Antibody variants against a BsuPI domain-containing protein

The target is the intracellular proteinase inhibitor BsuPI domain-containing protein from Bacteroidota: MSNESLNIKLLVSSDTLKLSEVADFMIGLNVTNESDSPVYFNISETELYVNDKKNIAWDLAVQNGTIINLKVQPGKSKTVQWPLGDALFEQTGNIRVELRWKETVQRKEITVSK

The starting antibody Fv, numbered sequentially along its heavy (H:) and light (L:) chains, is: VH: QVQLQQSRAELARPGASVKMSCKASGYTFTDYRTQWVKQRPGQALEWIGYILPRNGYTKNNQKFKDKATLTADKSSSTAYMQLSSLTSDDSAVYYCARGLEASVYWGQGTTLTVSS VL: DIVLTQSPAILSVTPGDSVSLSCRASQSIYLNLHWYQQRSHESPRLLITYAENLQSGIPSRFSGNGSGTDFTLNINSVETEDFGMYFCQQDLRWPFTFGGGTKLEIK

This is the structural model for those sequences.
Amino acid sequence: MSNESLNIKLLVSSDTLKLSEVADFMIGLNVTNESDSPVYFNISETELYVNDKKNIAWDLAVQNGTIINLKVQPGKSKTVQWPLGDALFEQTGNIRVELRWKETVQRKEITVSK
Amino acid sequence: QVQLQQSRAELARPGASVKMSCKASGYTFTDYRTQWVKQRPGQALEWIGYILPRNGYTKNNQKFKDKATLTADKSSSTAYMQLSSLTSDDSAVYYCARGLEASVYWGQGTTLTVSS
Amino acid sequence: DIVLTQSPAILSVTPGDSVSLSCRASQSIYLNLHWYQQRSHESPRLLITYAENLQSGIPSRFSGNGSGTDFTLNINSVETEDFGMYFCQQDLRWPFTFGGGTKLEIK
């Protein structure tokens, strides 16, 4: 019920970056409550895949010994981001980044160059 | 049980360098960034930078770019911070903490005193 | 750099009072605002993440709210162990920054 009322978007700071600049890459999500009542979104239920491999740095960001359970008021949005590029990108190429939450899949391609 | 154990207090002269340590236990050291924070007596915390031990990536606050050098030894699960060209302004308590975002796990602090 | 301005600088209260501590960011930081407590000679203790998420082991008399630029830490019925320094921190943009702190003291 409540997950059908939430619109989740994967956010990235750029579609392209140099391998030397990966520490500045921001990644996160925006959650919008499309229902008429407050909804809680548990960020720890999300997963991130980098070239089809589950990313540990994302898991640690969403549950680094802390609690992240966002209350989203009707019609409102909340955004969280983290500078995880140094743990996401270790090689050049076209890197597929996928955010998964329940049945929702959001994908971005990031071009990493020398 | 997650623990960050910092090296003991340091006394140094102006112009010297010191290297302090932060030994991690109870978690996979290479999976987490280790961040460093400065606190002068009675003052706010200042973020120095971090290291990701898995690949050696660092990000430093520009203010500390030429002051602090961050390294890590994966085999001993220990992060290091070297402070160079010490002045009295470097007298402070220095903390390490696990993670880059908000952290539950902090070291106990290392007090550095720089006296002429 | 994103500046976090905390007010008041000092808050003198009697145990049992309820208080609110303010943190204002110089630009929007969305929800990337966290609250710490620091007692004398101790490491910072994380109270609240992302403006409103109370951490495990923190008493329910602590709460937080806000987003964007204006954030509040609330302490309902202050207890003697609550006296000390309170800092806000942002982790949206490099360099990460802390507020100047609010000293909560007995009076």
């Amino acid at each position: 019920m409540s997950n059908e009322s939430l619109n989740i978007k994967l956010l990235v700071s750029s579609d392209t970056l140099k391998l030397s600049e990966v520490a500045d890459f921001m990644i996160g999500l925006n959650v919008t409550n499309e229902s008429d009542s407050p909804v809680y979104f548990n960020i720890s239920e999300t997963e991130l895949y980098v070239n089809d491999k589950k990313n540990i740095a994302w898991d640690l960001a969403v549950q680094n010994g802390t609690i992240i359970n966002l209350k989203v008021q009707p019609g409102k949005s909340k955004t969280v981001q983290w500078p995880l590029g140094d743990a996401l990108f270790e090689q050049t190429g076209n890197i597929r980044v996928e955010l998964r939450w329940k049945e929702t899949v959001q994908r971005k391609e990031i071009t990493v160059s020398k | 049980q997650v623990q960050l154990q910092q090296s003991r207090a340091e006394l140094a002269r102006p112009g010297a360098s010191v290297k302090m340590s932060c030994k991690a236990s109870g978690y996979t050291f290479t999976d987490y960034r280790t961040q460093w924070v400065k606190q002068r007596p009675g003052q706010a915390l200042e973020w120095i930078g971090y290291i990701l031990p898995r690949n050696g990536y660092t990000k430093n606050n520009q203010k500390f770019k030429d002051k602090a050098t961050l390294t890590a030894d994966k085999s001993s699960s220990t992060a290091y911070m070297q402070l160079s060209s010490l002045t009295s302004d470097d007298s402070a308590v220095y903390y390490c903490a696990r993670g880059l975002e908000a952290s539950v796990y902090w070291g106990q602090g290392t007090t550095l005193t720089v006296s002429s | 750099d994103i500046v976090l301005t905390q007010s008041p600088a000092i808050l003198s209260v009697t145990p049992g009072d309820s208080v609110s501590l303010s943190c204002r960011a110089s630009q929007s930081i969305y929800l990337n605002l966290h609250w710490y407590q620091q007692r004398s000679h101790e490491s910072p203790r994380l109270l609240i993440t992302y403006a409103e998420n109370l951490q495990s082991g923190i008493p329910s008399r602590f709460s937080g709210n806000g987003s964007g630029t204006d954030f509040t830490l609330n302490i309902n019925s202050v207890e003697t162990e609550d006296f000390g320094m309170y800092f806000c921190q942002q982790d949206l943009r490099w360099p990460f920054t802390f507020g100047g702190g609010t000293k909560l003291e007995i009076k």

All structures and binding effects described here come from computation, and none has been measured experimentally.

The first variant changes H:Arg33 to His, H:Lys59 to Thr and L:Tyr50 to Met, and predicted affinity decreases. Salt bridges to target Asp86 and Asp24 disappear, as do the tyrosine's packing and hydrogen bond with Trp82 (unprefixed residues are the target's). A new hydrogen bond from H:Thr59 to Asp86 apparently cannot compensate. The starting antibody remains the working design.

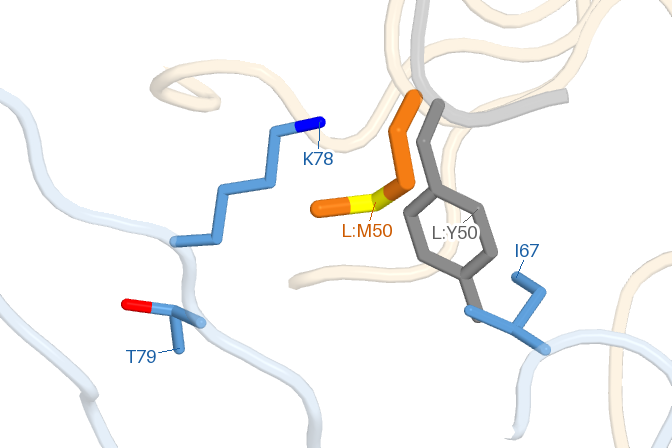
L:Tyr50 to Met near Ile67, Lys78 and Thr79, with the old binder superimposed on the new pose, the old side chain gray, the new orange and target residues blue. Dashes in these pictures mark polar contacts in a single prediction; only those that persist from model to model count as bonds in the text.

With H:Lys59 to Ile and L:Leu31 to Thr, predicted affinity decreases sharply. Isoleucine cannot keep the salt bridge to Asp24, and threonine offers less nonpolar surface to Lys78. The complex cannot be modelled reliably, however, so these explanations are tentative.

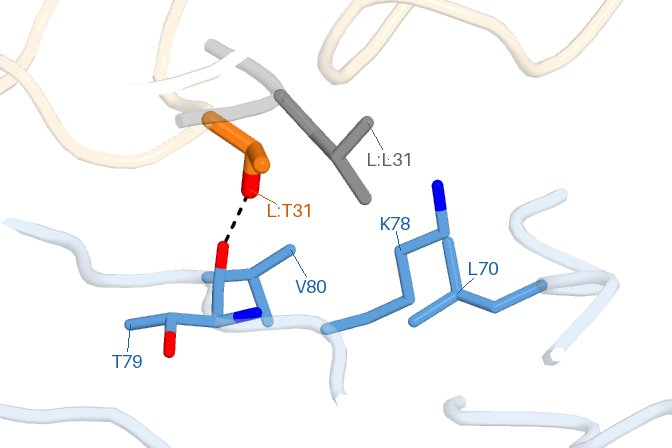
L:Leu31 to Thr beside target Leu70, Lys78 and Val80.

Changing H:Glu101 to Met and L:Tyr30 to Leu increases predicted affinity. Methionine lies against Ala61 and Trp82 as glutamate did, plausibly without the cost of burying a charge on a nonpolar patch. L:Leu30 meets Gln81 instead of Thr79 and may also contribute. Both edits enter the working design.

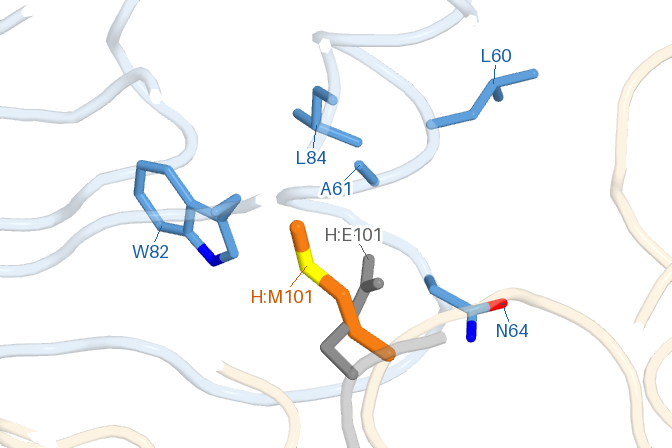
H:Glu101 to Met among target Ala61, Trp82 and Leu84.

The next variant combines L:Leu30 to Met, L:Glu52 to Gln and L:Asn53 to Gly, and predicted affinity decreases. L:Met30 shifts toward Thr79, but the likelier costs are polar: neutral glutamine gives up the salt bridge to Lys78, and glycine loses the hydrogen bond to the Asn69 backbone.

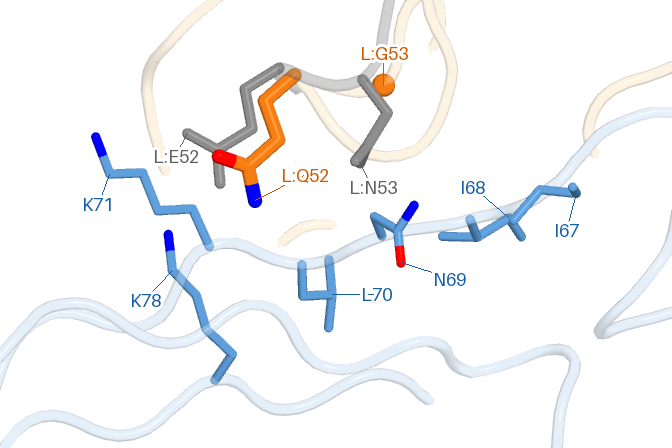
L:Glu52 to Gln and L:Asn53 to Gly near target Asn69, Lys71 and Lys78.

Together, H:Asn55 to Arg, H:Ala102 to Val and H:Tyr105 to Leu increase predicted affinity. Where asparagine only grazed Glu90, the longer arginine rests against it and hydrogen-bonds to the Phe89 backbone. H:Val102 loses a backbone bond to Asn64 and H:Leu105 makes no lasting contact, yet nearby H:Leu100 now settles on Ala57 and Ala61. Either added reach or a reseated loop could explain the gain, and all three edits are kept.

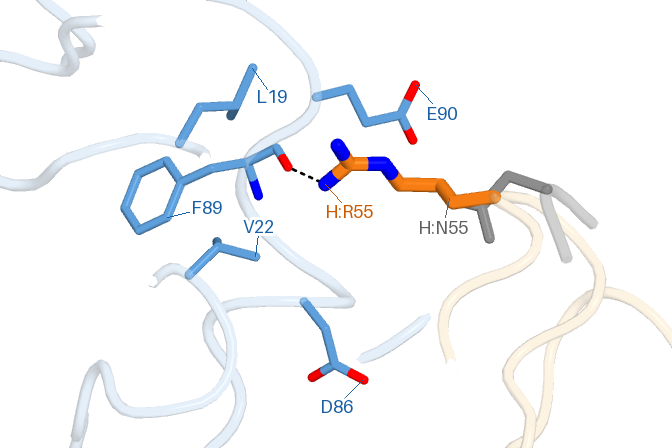
H:Asn55 to Arg near target Asp86, Phe89 and Glu90, with the old binder superimposed.

For H:Asp31 to Asn with L:Leu31 to His, predicted affinity decreases. The new residues still touch Leu60 and Lys78, respectively, so the contacts leave this result unexplained.

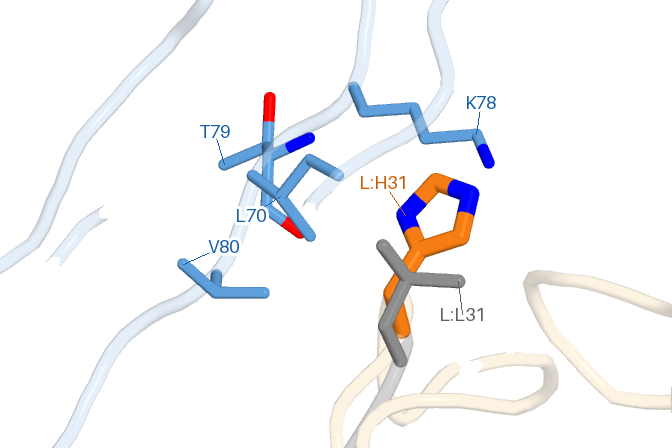
L:Leu31 to His beside target Leu70, Lys78 and Val80.

Editing H:Arg55 to Trp, L:Tyr50 to Ala and L:Glu52 to Asn brings a large decrease in predicted affinity. Tryptophan stays against Glu90 but drops the Phe89 backbone bond, and asparagine forfeits the Lys78 salt bridge. Alanine cannot cover Ile68, Val80 and Trp82 or hydrogen-bond to the last, probably leaving a gap where the aromatic ring sat.

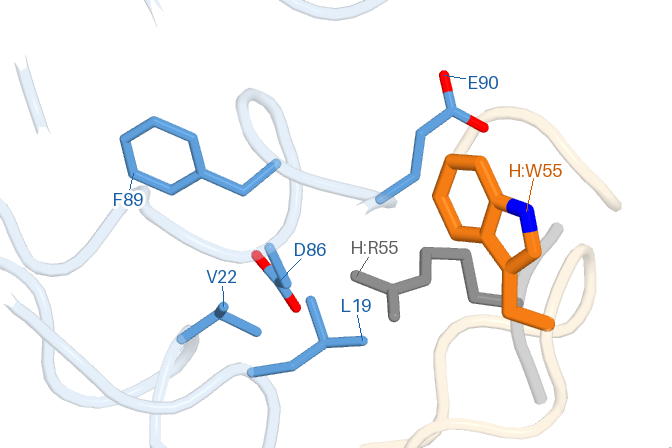
H:Arg55 to Trp near target Asp86, Phe89 and Glu90.

The edits H:Tyr50 to Phe, H:Leu52 to Tyr and H:Leu100 to Ile leave predicted affinity essentially unchanged and are not retained. Packing against Asp86, Ala87, Ala57 and Ala61 persists. The hydrogen bond from H:Tyr50 to Asp86 is lost, suggesting that it matters little, unless the other edits offset it.

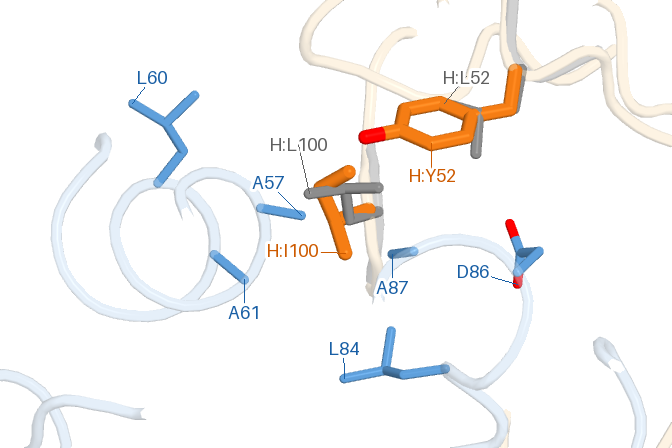
H:Leu100 to Ile and H:Leu52 to Tyr with target Ala57, Ala61, Asp86 and Ala87.

After H:Ser103 to Asp and L:Leu30 to Gly, predicted affinity increases. Serine had no stable partner, whereas aspartate, a good hydrogen-bond acceptor, bonds to and lies against Asn64. Nearby H:Met101 extends its packing to Trp58 and Val62. Glycine abandons Thr79 and Gln81, so those contacts appear dispensable. The working design takes both edits, although their shares of the gain cannot be separated.

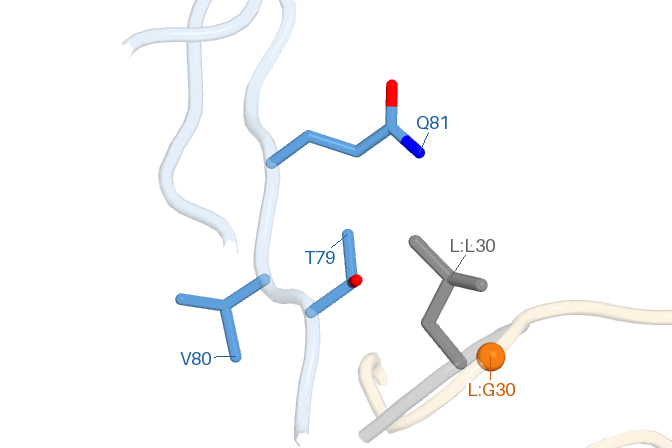
L:Leu30 to Gly opposite target Thr79, Val80 and Gln81.

A variant carrying H:Lys59 to Arg, L:Ser56 to Asp and L:Asp91 to Tyr shows decreased predicted affinity. Arginine preserves the Asp24 salt bridge, and the other two positions have little target contact before or after. The cost may be indirect, since H:Asp103 loses its hydrogen bond to Asn64 and L:Gln55 its bond to the Ile67 backbone.

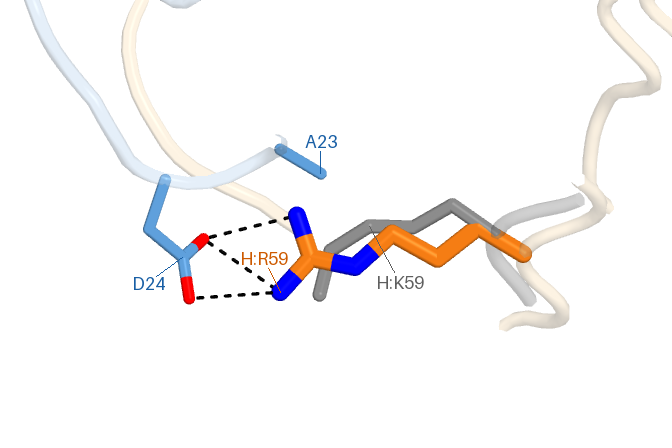
H:Lys59 to Arg beside target Ala23 and Asp24.

Pairing H:Leu100 to Met with L:Asn32 to Ser decreases predicted affinity. Methionine adds contacts with Leu84 and Ala87, but the shorter serine no longer bonds to the Gln81 backbone. The hydrogen bonds of H:Asp103 and L:Gln55 also lapse, and these losses seem to outweigh the broader packing.

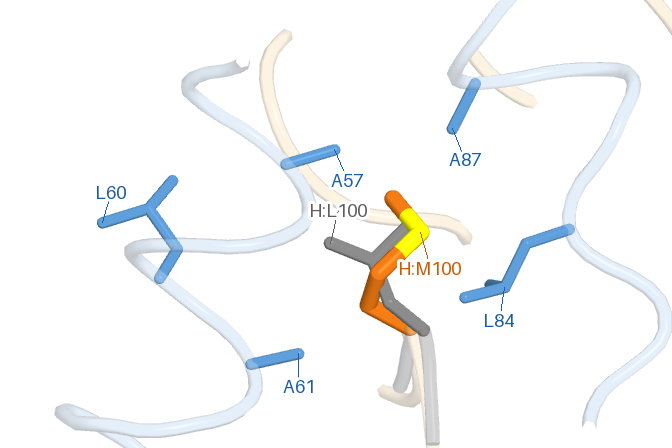
H:Leu100 to Met among target Ala57, Ala61, Leu84 and Ala87.

When L:Thr49 to Trp accompanies L:Gln55 to Asn, predicted affinity decreases. Both original residues hydrogen-bond to the Ile67 backbone, and neither replacement does. Tryptophan lies against Thr66 and Ile68, while asparagine keeps an amide but is probably too short to place it.

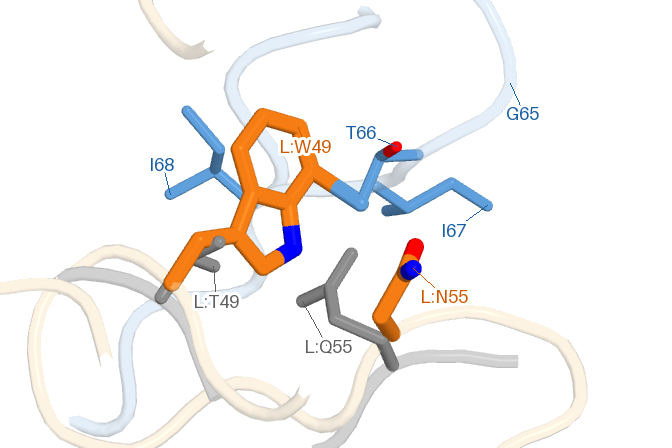
L:Thr49 to Trp and L:Gln55 to Asn along target Gly65 through Ile68.

With H:Asp103 to Tyr and L:Phe96 to Trp, the result is a decrease in predicted affinity. Tryptophan retains the contact with Pro83, but tyrosine leaves Asn64, and H:Met101 withdraws from Trp58 and Val62. This pattern suggests that aspartate helps seat the surrounding loop.

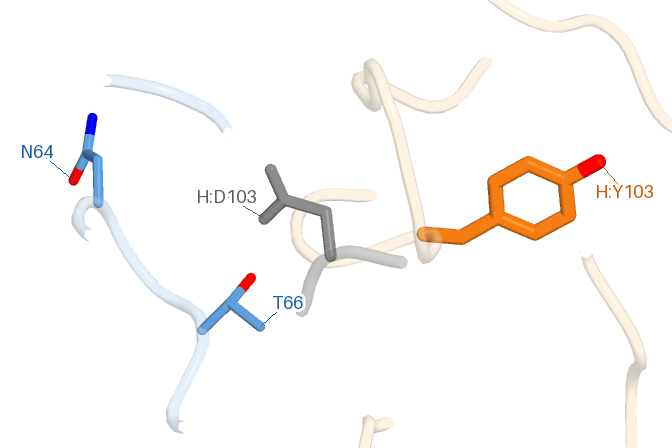
H:Asp103 to Tyr near target Asn64 and Thr66.

Combining H:Leu52 to Ser, H:Arg55 to Asn and H:Tyr57 to Arg decreases predicted affinity. The smaller serine and asparagine give up close contact with Asp86, Ala87 and Glu90. H:Arg57 bonds to the backbones of Asp86 and Phe89 but lacks the tyrosine's packing against Val22 and Ala23, apparently a poor exchange overall.

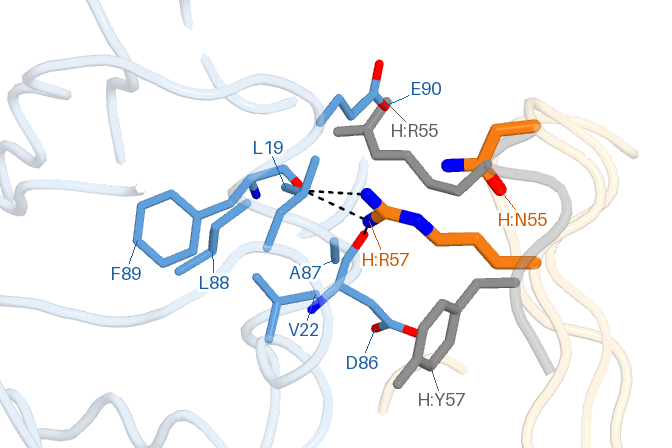
H:Tyr57 to Arg and H:Arg55 to Asn near target Val22, Asp86, Phe89 and Glu90.

On changing H:Val102 to Thr, L:Thr49 to Ile and L:Gln55 to Ile, predicted affinity decreases. In the working design the H:Val102 backbone bonds to Asn64 and Thr66, whereas threonine keeps only Asn64. Neither isoleucine side chain can hydrogen-bond to the Ile67 backbone, again suggesting that this loop prefers polar partners.

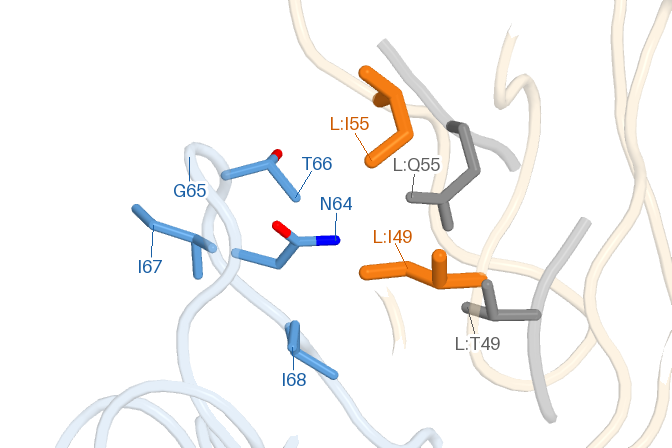
L:Thr49 to Ile and L:Gln55 to Ile along target Asn64 through Ile68.

The pair H:Arg33 to Leu and H:Arg54 to Ser greatly decreases predicted affinity. Leucine touches Leu60 but replaces neither the Asp86 salt bridge nor the hydrogen bond to the Pro83 backbone. Because H:Arg54 only brushed Glu90, losing H:Arg33 is the likelier cause, though both edits remove positive charge near acidic residues.

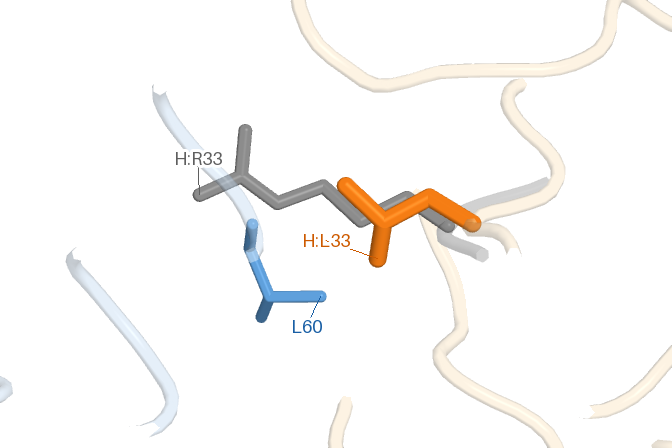
H:Arg33 to Leu beside target Leu60, with the old binder superimposed.

The best design overall carries H:Arg55, H:Met101, H:Val102, H:Asp103, H:Leu105 and L:Gly30, and its predicted affinity is far higher than the starting antibody's. Its sequence is: VH: QVQLQQSRAELARPGASVKMSCKASGYTFTDYRTQWVKQRPGQALEWIGYILPRRGYTKNNQKFKDKATLTADKSSSTAYMQLSSLTSDDSAVYYCARGLMVDVLWGQGTTLTVSS VL: DIVLTQSPAILSVTPGDSVSLSCRASQSIGLNLHWYQQRSHESPRLLITYAENLQSGIPSRFSGNGSGTDFTLNINSVETEDFGMYFCQQDLRWPFTFGGGTKLEIK

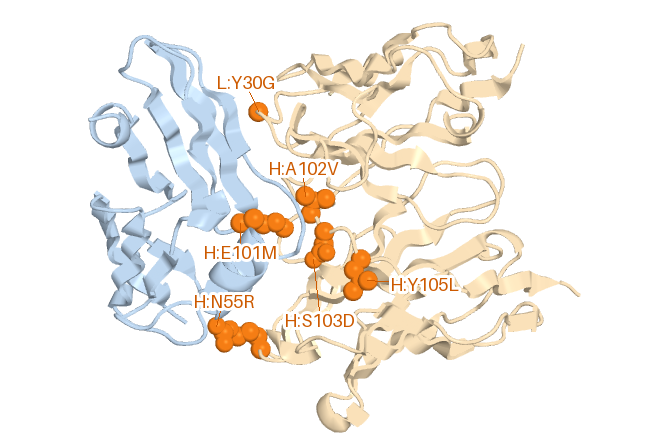
The whole final complex, with the target pale blue, the binder pale orange and side chains that differ from the start as orange spheres.

Since edits always come in groups, preferences at single positions are inferences. The predictions favor complementary charges: H:Arg33 at Asp86, H:Lys59 at Asp24, H:Arg55 near Glu90 and L:Glu52 at Lys78. They favor nonpolar H:Leu100 and H:Met101 against the helix around Ala61, aromatic L:Tyr50 over Ile68 and Trp82, and substantial side chains such as H:Leu52 and H:Tyr57 around Asp86. Polar groups of suitable length complete the interface, with H:Asp103 at Asn64, L:Thr49 and L:Gln55 at the Ile67 backbone, and L:Asn53 and L:Asn32 at the backbones of Asn69 and Gln81. The predictions disfavor neutralizing the salt bridges, removing the ring of L:Tyr50, or trading hydrogen bonds to the target's backbone for extra bulk.